Mutations in a nanobody designed against the MO25-like protein At5g47540

The target is the MO25-like protein At5g47540 from Mesangiospermae.

Target sequence: IRLLVWFQFFTEYNSKLLESSNYITRRQAVKLLADMLLDRSNSAVMTRYVSSRDNLRILMNLLRESSKSIQIEAFHVFKLFAANHNKPPDIVSILIANRSKLLRLFADFKTDKEDEQFEADKAQVIKEIAALEPKDIK

Starting nanobody, numbered sequentially along the chain: QVQLVETGGGLVQPGGSLKLSCAASGSISSFLAVGWYRQAPGKQRELVATMLINGLIISEDSVKGRFTISRDNAKNTVYLQMNSLKPEDTAVYYCNAPRFRGDGKEYWGQGTQVTVSS

Folding the sequences together gives this model.
Amino acid sequence: IRLLVWFQFFTEYNSKLLESSNYITRRQAVKLLADMLLDRSNSAVMTRYVSSRDNLRILMNLLRESSKSIQIEAFHVFKLFAANHNKPPDIVSILIANRSKLLRLFADFKTDKEDEQFEADKAQVIKEIAALEPKDIK
Amino acid sequence: QVQLVETGGGLVQPGGSLKLSCAASGSISSFLAVGWYRQAPGKQRELVATMLINGLIISEDSVKGRFTISRDNAKNTVYLQMNSLKPEDTAVYYCNAPRFRGDGKEYWGQGTQVTVSS
Repeated sequence: IRLLVWFQFFTEYNSKLLESSNYITRRQAVKLLADMLLDRSNSAVMTRYVSSRDNLRILMNLLRESSKSIQIEAFHVFKLFAANHNKPPDIVSILIANRSKLLRLFADFKTDKEDEQFEADKAQVIKEIAALEPKDIK
Repeated sequence: QVQLVETGGGLVQPGGSLKLSCAASGSISSFLAVGWYRQAPGKQRELVATMLINGLIISEDSVKGRFTISRDNAKNTVYLQMNSLKPEDTAVYYCNAPRFRGDGKEYWGQGTQVTVSS
């Protein structure tokens, strides 16, 4: 029952908020999502979130938006997928299939200000994605 | 430990209105979301409407324009105003407040019955 309610919640969050045609709604939704998942007290929720291929697909679309604000927040969520050492096989498969696109996107990804932590996070994500191998699909 | 208490259910004719209340024992401004799910006999529990901590609202398409969710932080209460009720709205309505503490446990009320029939 708990798993079904969580699934329904994120299904609606994705379709009604993250995929909303309203820019303000999308920006507010991706910001709240990032704040929620980066809070260490939410580790159980975060672990469940990064195991879903549907969630990964939404984040990859948000990374390609033209808005810097949305891209930055989407990156903060995406790095949780990249850092997950227990990636399910379908997550690994999607990341490998999109590796070239992701690496190219991150190479072009710039902030308006110097941000050493952001650049360190980006470098680590690039390293994790580049190191994925077909045998990691298991 | 947070307790949620639903009130306001009842029997109403089609086209009628009801206002549900969900009173929380803790501050509702500390929850990611507080909202309403419903379960009709023989069906799975489904999301009706929920309000997120930043004010965003998620509503099922079937209740859009008819149901309005609101909150009163001073009273630690979330409301569901239900208008233009239909027999298909008959269900037990549950308040839910997922928290991101620990293992992701959720808090549920006992439920309040809403019956729409002539």

All structures and binding outcomes described here are computational estimates, and none has been measured.

(1) For L32F+R99P, the result is improved predicted binding over the starting design. In CDR1, Phe32 keeps the leucine's contacts with target Phe9, Leu32 and Met36 and also reaches Tyr13, while binder Ala33 now meets Phe9. In CDR3, Pro99 rests against target Trp6, where the arginine had no stable partner. Both mutations add nonpolar contact, so neither can be credited alone. This mutant becomes the reference.

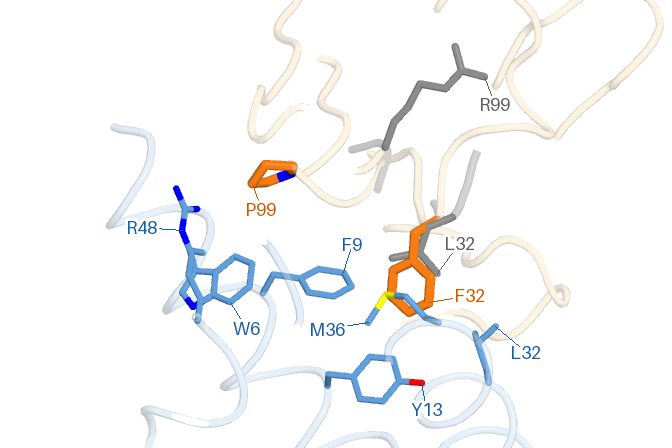
L32F+R99P near target Trp6, Phe9, Tyr13, Leu32 and Met36, with old side chains in gray, new ones in orange and target residues in blue. Only one of the repeated predictions is pictured each time, with dashes for its possible hydrogen bonds; only those that persist from model to model count as bonds in the text.

(2) For the binder carrying S59E+G104S, predicted association is on par with the reference. Position 59 in CDR2 only grazes target Lys16, and as glutamate also Glu12. Position 104 in CDR3 finds no lasting partner with either residue. Binder Gly102 gains a backbone hydrogen bond to target Ser41 without evident benefit, and the reference stays.

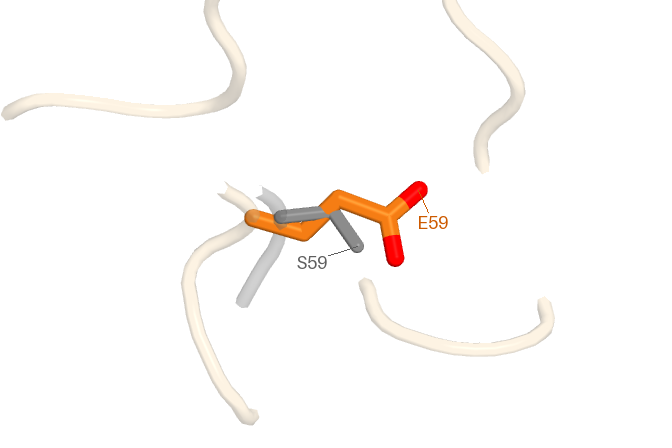
S59E, with no target residue near enough to be drawn.

(3) With F32I in place, the binder is predicted to match the reference. Ile32 keeps the contact with target Met36 but gives up Phe9, Tyr13 and Leu32. The contacts do not explain why this costs so little, but an aromatic ring appears dispensable here. Phe32 is retained.

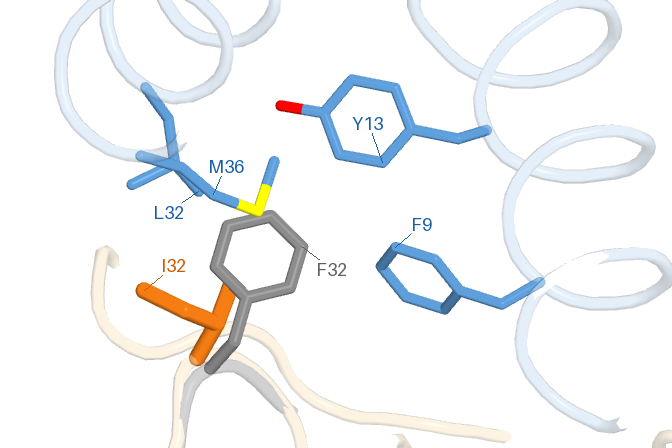
F32I beside target Phe9, Tyr13, Leu32 and Met36.

(4) The L52Y mutant is a far weaker predicted binder than the reference. Leu52 in CDR2 sits against target Phe9, Tyr13 and Leu32, whereas the mutant cannot be placed reliably on the target. A larger, rigid ring with a polar hydroxyl probably fits this hydrophobic site poorly, and the leucine stays.

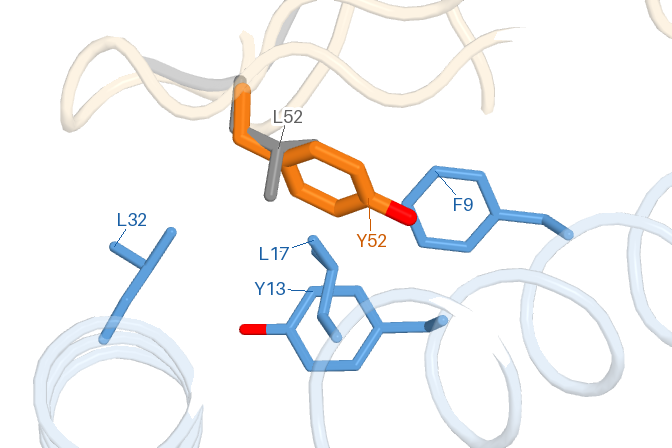
L52Y superimposed on the earlier design's pose, near target Phe9, Tyr13, Leu17 and Leu32.

(5) With D103G in place, the binder outperforms the reference in the prediction. Asp103 in CDR3 had no persistent contact, but Gly103 forms a hydrogen bond with target Ser41, backbone to backbone. Binder Pro98, Phe100 and Arg101 gain contacts with target Trp6, Asp35 and Asp39, respectively, while binder Asn54 leaves target Leu32 and Phe100 leaves Val45. Glycine's small size and flexibility may let CDR3 settle against the target's loop. This mutant is the new reference.

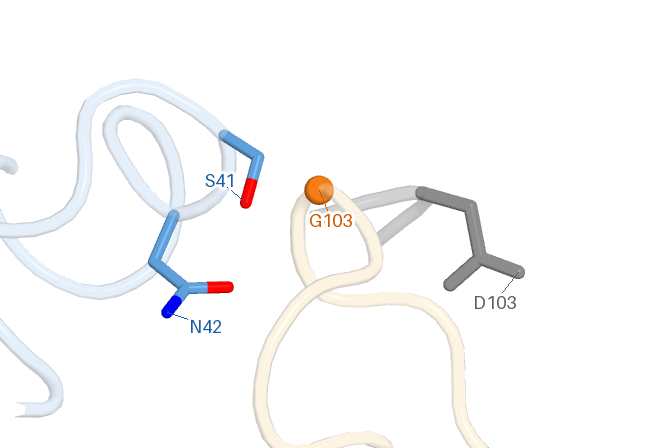
D103G beside target Ser41 and Asn42.

(6) F100A+E106W, within CDR3, strongly disfavors predicted binding. Phe100 lay against target Asp35 and Met36 with a backbone hydrogen bond to Asn42, which the alanine merely brushes. Glu106 touched target Arg2 and Val5 and hydrogen-bonded to Trp6; the tryptophan contacts Val5, Trp6 and Phe9 without that bond. Binder Arg101 also loses target Asp39. Either mutation could be responsible, and both are discarded.

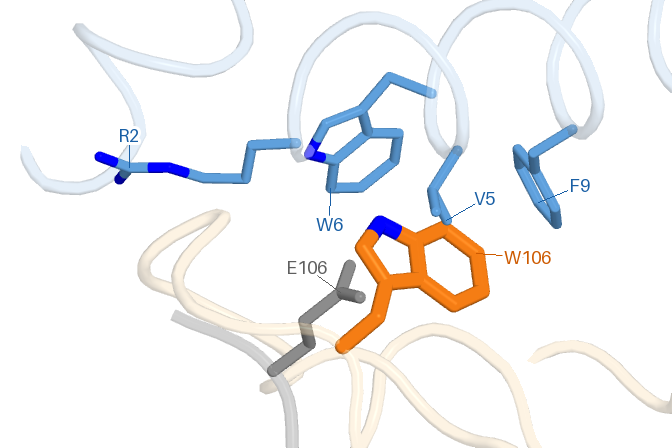
E106W near target Arg2, Val5, Trp6 and Phe9.

(7) For F32G, the result is much poorer predicted binding. Glycine removes the side chain that bridged target Phe9, Tyr13, Leu32 and Met36, and no dependable binding arrangement emerges. Although isoleucine was tolerated, the position seems to need some nonpolar bulk. The reference is unchanged.

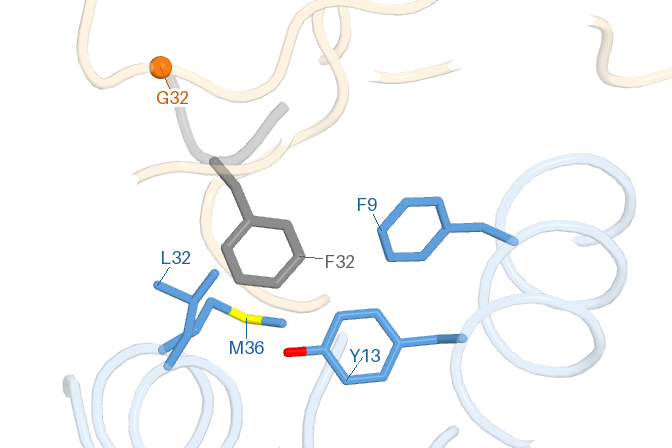
F32G superimposed on the earlier design's pose, near target Phe9, Tyr13, Leu32 and Met36.

(8) For the binder carrying F32E, predicted association is heavily disfavored relative to the reference. The mutant has no well-defined position on the target. Placing a carboxylate in the same hydrophobic patch would probably strip it of water without supplying a compensating charge, so Phe32 is kept.

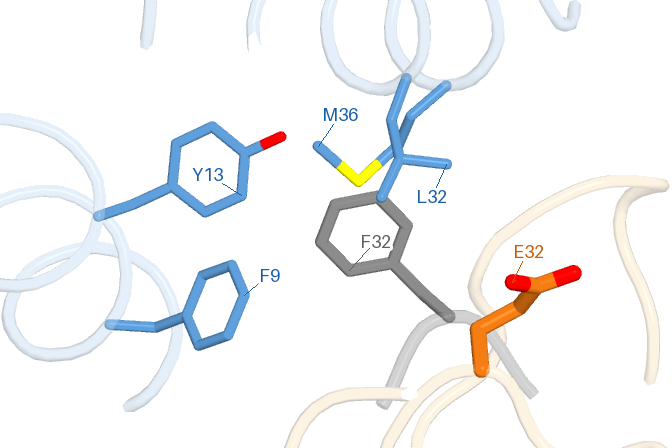
F32E with target Phe9, Tyr13, Leu32 and Met36.

(9) With F32M in place, the binder is expected to fall far short of the reference. No trustworthy complex is obtained, even though methionine is nonpolar like the phenylalanine it replaces. Hydrophobicity alone therefore seems insufficient. The flexible, unbranched chain may fill the site less well than a ring or a branched residue, although isoleucine was tried before D103G was introduced. Phe32 again remains.

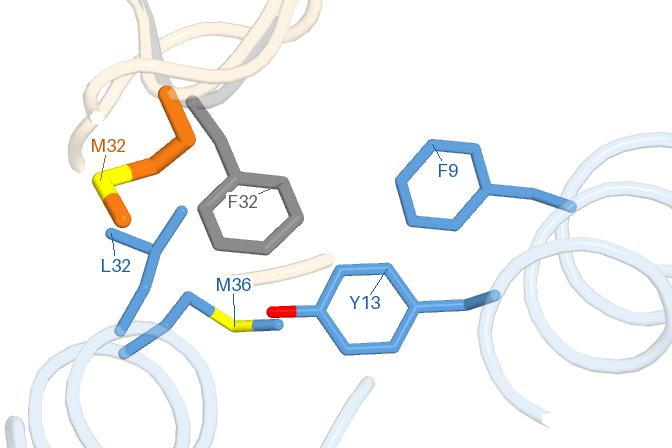
F32M superimposed on the earlier design's pose, near target Phe9, Tyr13, Leu32 and Met36.

(10) The G103R mutant is a much weaker predicted binder than the reference. Gly103 was bonded to the backbone of target Ser41, and with arginine the whole placement becomes uncertain. Since aspartate also fared worse than glycine, the likely problem is limited room or backbone freedom, whatever the sign of the charge. Gly103 is retained.

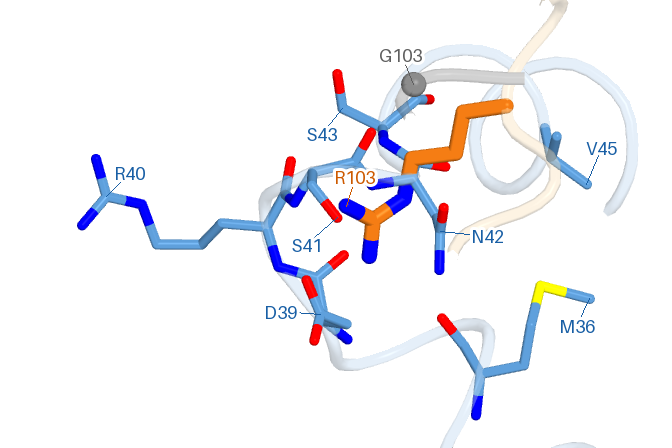
G103R superimposed on the earlier design's pose, near target Met36, Asp39, Arg40, Ser41 and Asn42.

(11) With P98L in place, the binder outperforms the reference in the prediction. In CDR3, Pro98 touched target Trp6, and Leu98 extends to Phe9 as well, plausibly filling more of the space beside these rings. Binder Glu106 gains packing against target Trp6 and a hydrogen bond to the Val5 backbone. The improvement comes although binder Asp61 loses its salt bridge with target Lys16 and binder Glu60 approaches the like-charged target Glu12. This mutant becomes the reference.

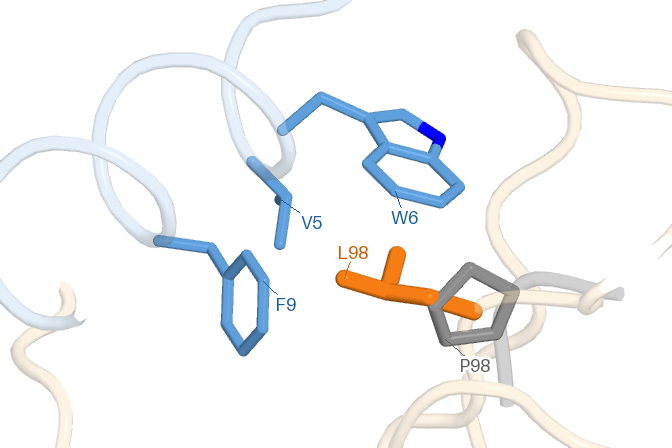
P98L beside target Val5, Trp6 and Phe9.

(12) L98R, within CDR3, strongly disfavors predicted binding. The leucine's packing against target Trp6 and Phe9 gives way to a complex that cannot be modelled with confidence. Arginine can stack on aromatic rings, but its length and charge seem ill suited to a site that accepts proline and prefers leucine. Leu98 stays.

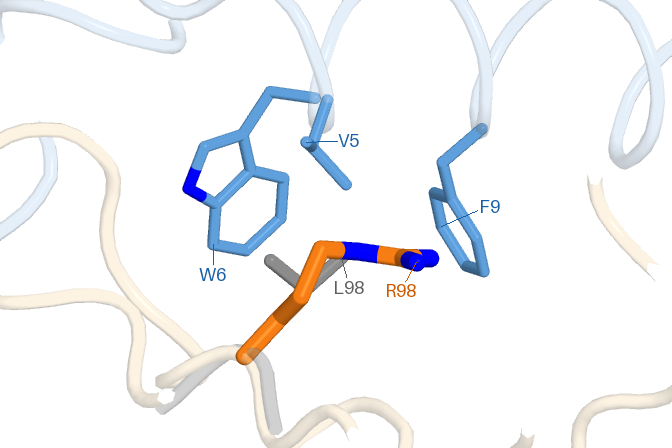
L98R superimposed on the earlier design's pose, near target Val5, Trp6 and Phe9.

(13) For G104F, the result is essentially unchanged predicted binding. Gly104 only skimmed target Ile1, Leu3, Trp6 and Val45, whereas the phenylalanine packs against Phe9, Phe10, Met36 and Val45. Binder Leu47, Asn54 and Leu56 also gain contacts. However, binder Phe32 and Leu98 both lose target Trp6, and Glu106 loses its bond to the target's Val5 backbone. The gains and losses may cancel, and the mutation is not carried forward.

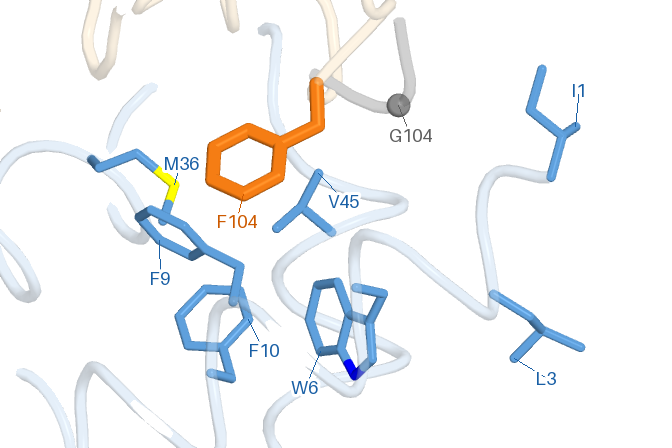
G104F among target Ile1, Leu3, Trp6, Phe9, Phe10, Met36 and Val45.

(14) For the binder carrying T50I+N54H, predicted association is heavily disfavored relative to the reference. In CDR2, Thr50 rested on target Phe9 and Asn54 lightly touched target Gln28 and Leu32, but neither replacement holds a stable contact. The binder shifts, so that its Arg45 loses a backbone hydrogen bond to target Gln8 and its Leu56 leaves target Gln28 and Ala29. The added bulk at either position might cause this, and both mutations are dropped.

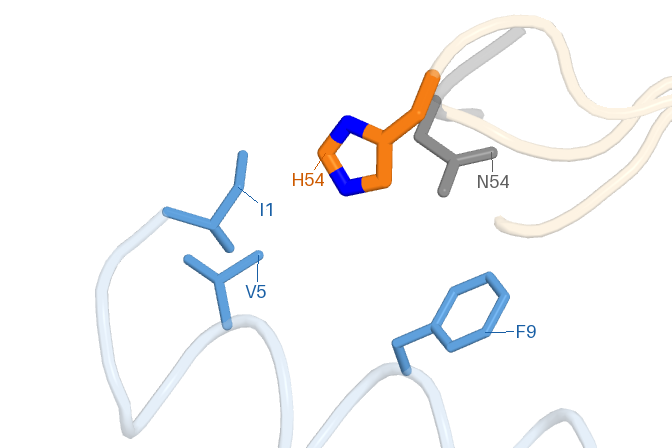
N54H with the old binder superimposed on the new pose, near target Ile1, Val5 and Phe9.

(15) With L98V+K105R in place, the binder is expected to fall far short of the reference. In CDR3, Leu98 contacted target Trp6 and Phe9, and Lys105 made a backbone hydrogen bond to Trp6. Both mutations are conservative, yet no reliable complex is found. Valine may be too short, or arginine may disturb the loop; their effects cannot be separated. The reference stands.

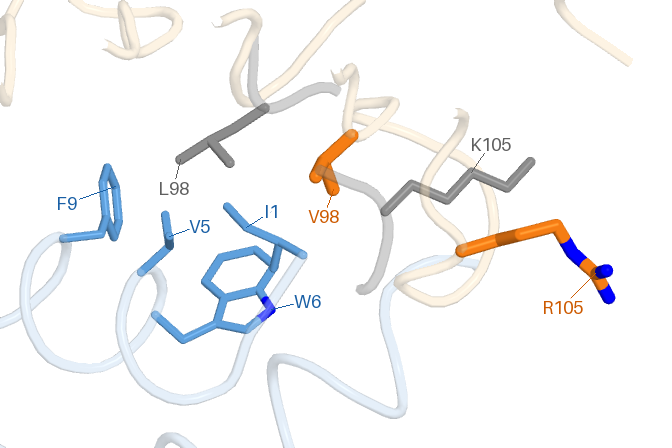
L98V+K105R near target Ile1, Val5, Trp6 and Phe9.

The best design overall is mutant 11, which carries L32F+P98L+R99P+D103G. It is predicted to bind far better than the starting nanobody, with a confidently modelled interface.

Final sequence: QVQLVETGGGLVQPGGSLKLSCAASGSISSFFAVGWYRQAPGKQRELVATMLINGLIISEDSVKGRFTISRDNAKNTVYLQMNSLKPEDTAVYYCNALPFRGGGKEYWGQGTQVTVSS

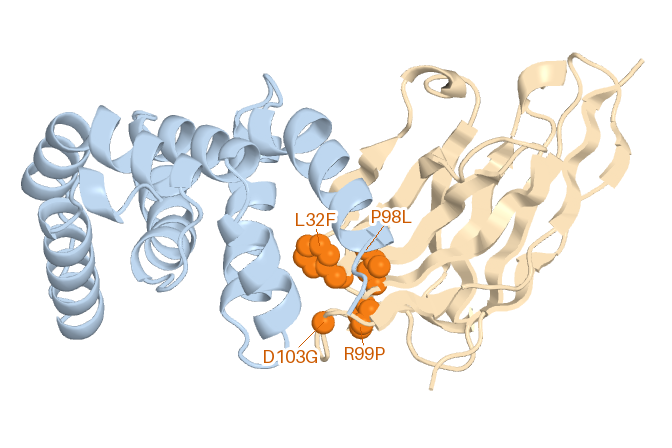
The final complex, with the target in pale blue, the binder in pale orange and side chains that differ from the start as orange spheres.

The predictions favor a binder that covers the target's helical hydrophobic surface of Trp6, Phe9, Tyr13, Leu32 and Met36 with well-fitted nonpolar side chains. On the binder, this means phenylalanine or possibly isoleucine at 32, and leucine at 52 and 98. Binder Leu56 and Ile58 extend the cover to target Leu17, and framework Tyr37 and Trp108 meet target Val5. Glycine is favored at binder position 103, where the backbone bonds to target Ser41 and Asn42, close to the salt bridge between binder Arg101 and target Asp39. Binder Phe100, against target Met36, and Glu106, bonded to the backbone of target Leu4 to Trp6, are best kept, although they were only changed together.

The predictions disfavor glycine, glutamate or methionine at binder position 32, tyrosine at 52, arginine at 98, and aspartate or arginine at 103, as well as the pairs F100A+E106W, T50I+N54H and L98V+K105R. Positions 59 and 104 tolerate the mutations tried, but extra contact there brings no predicted gain.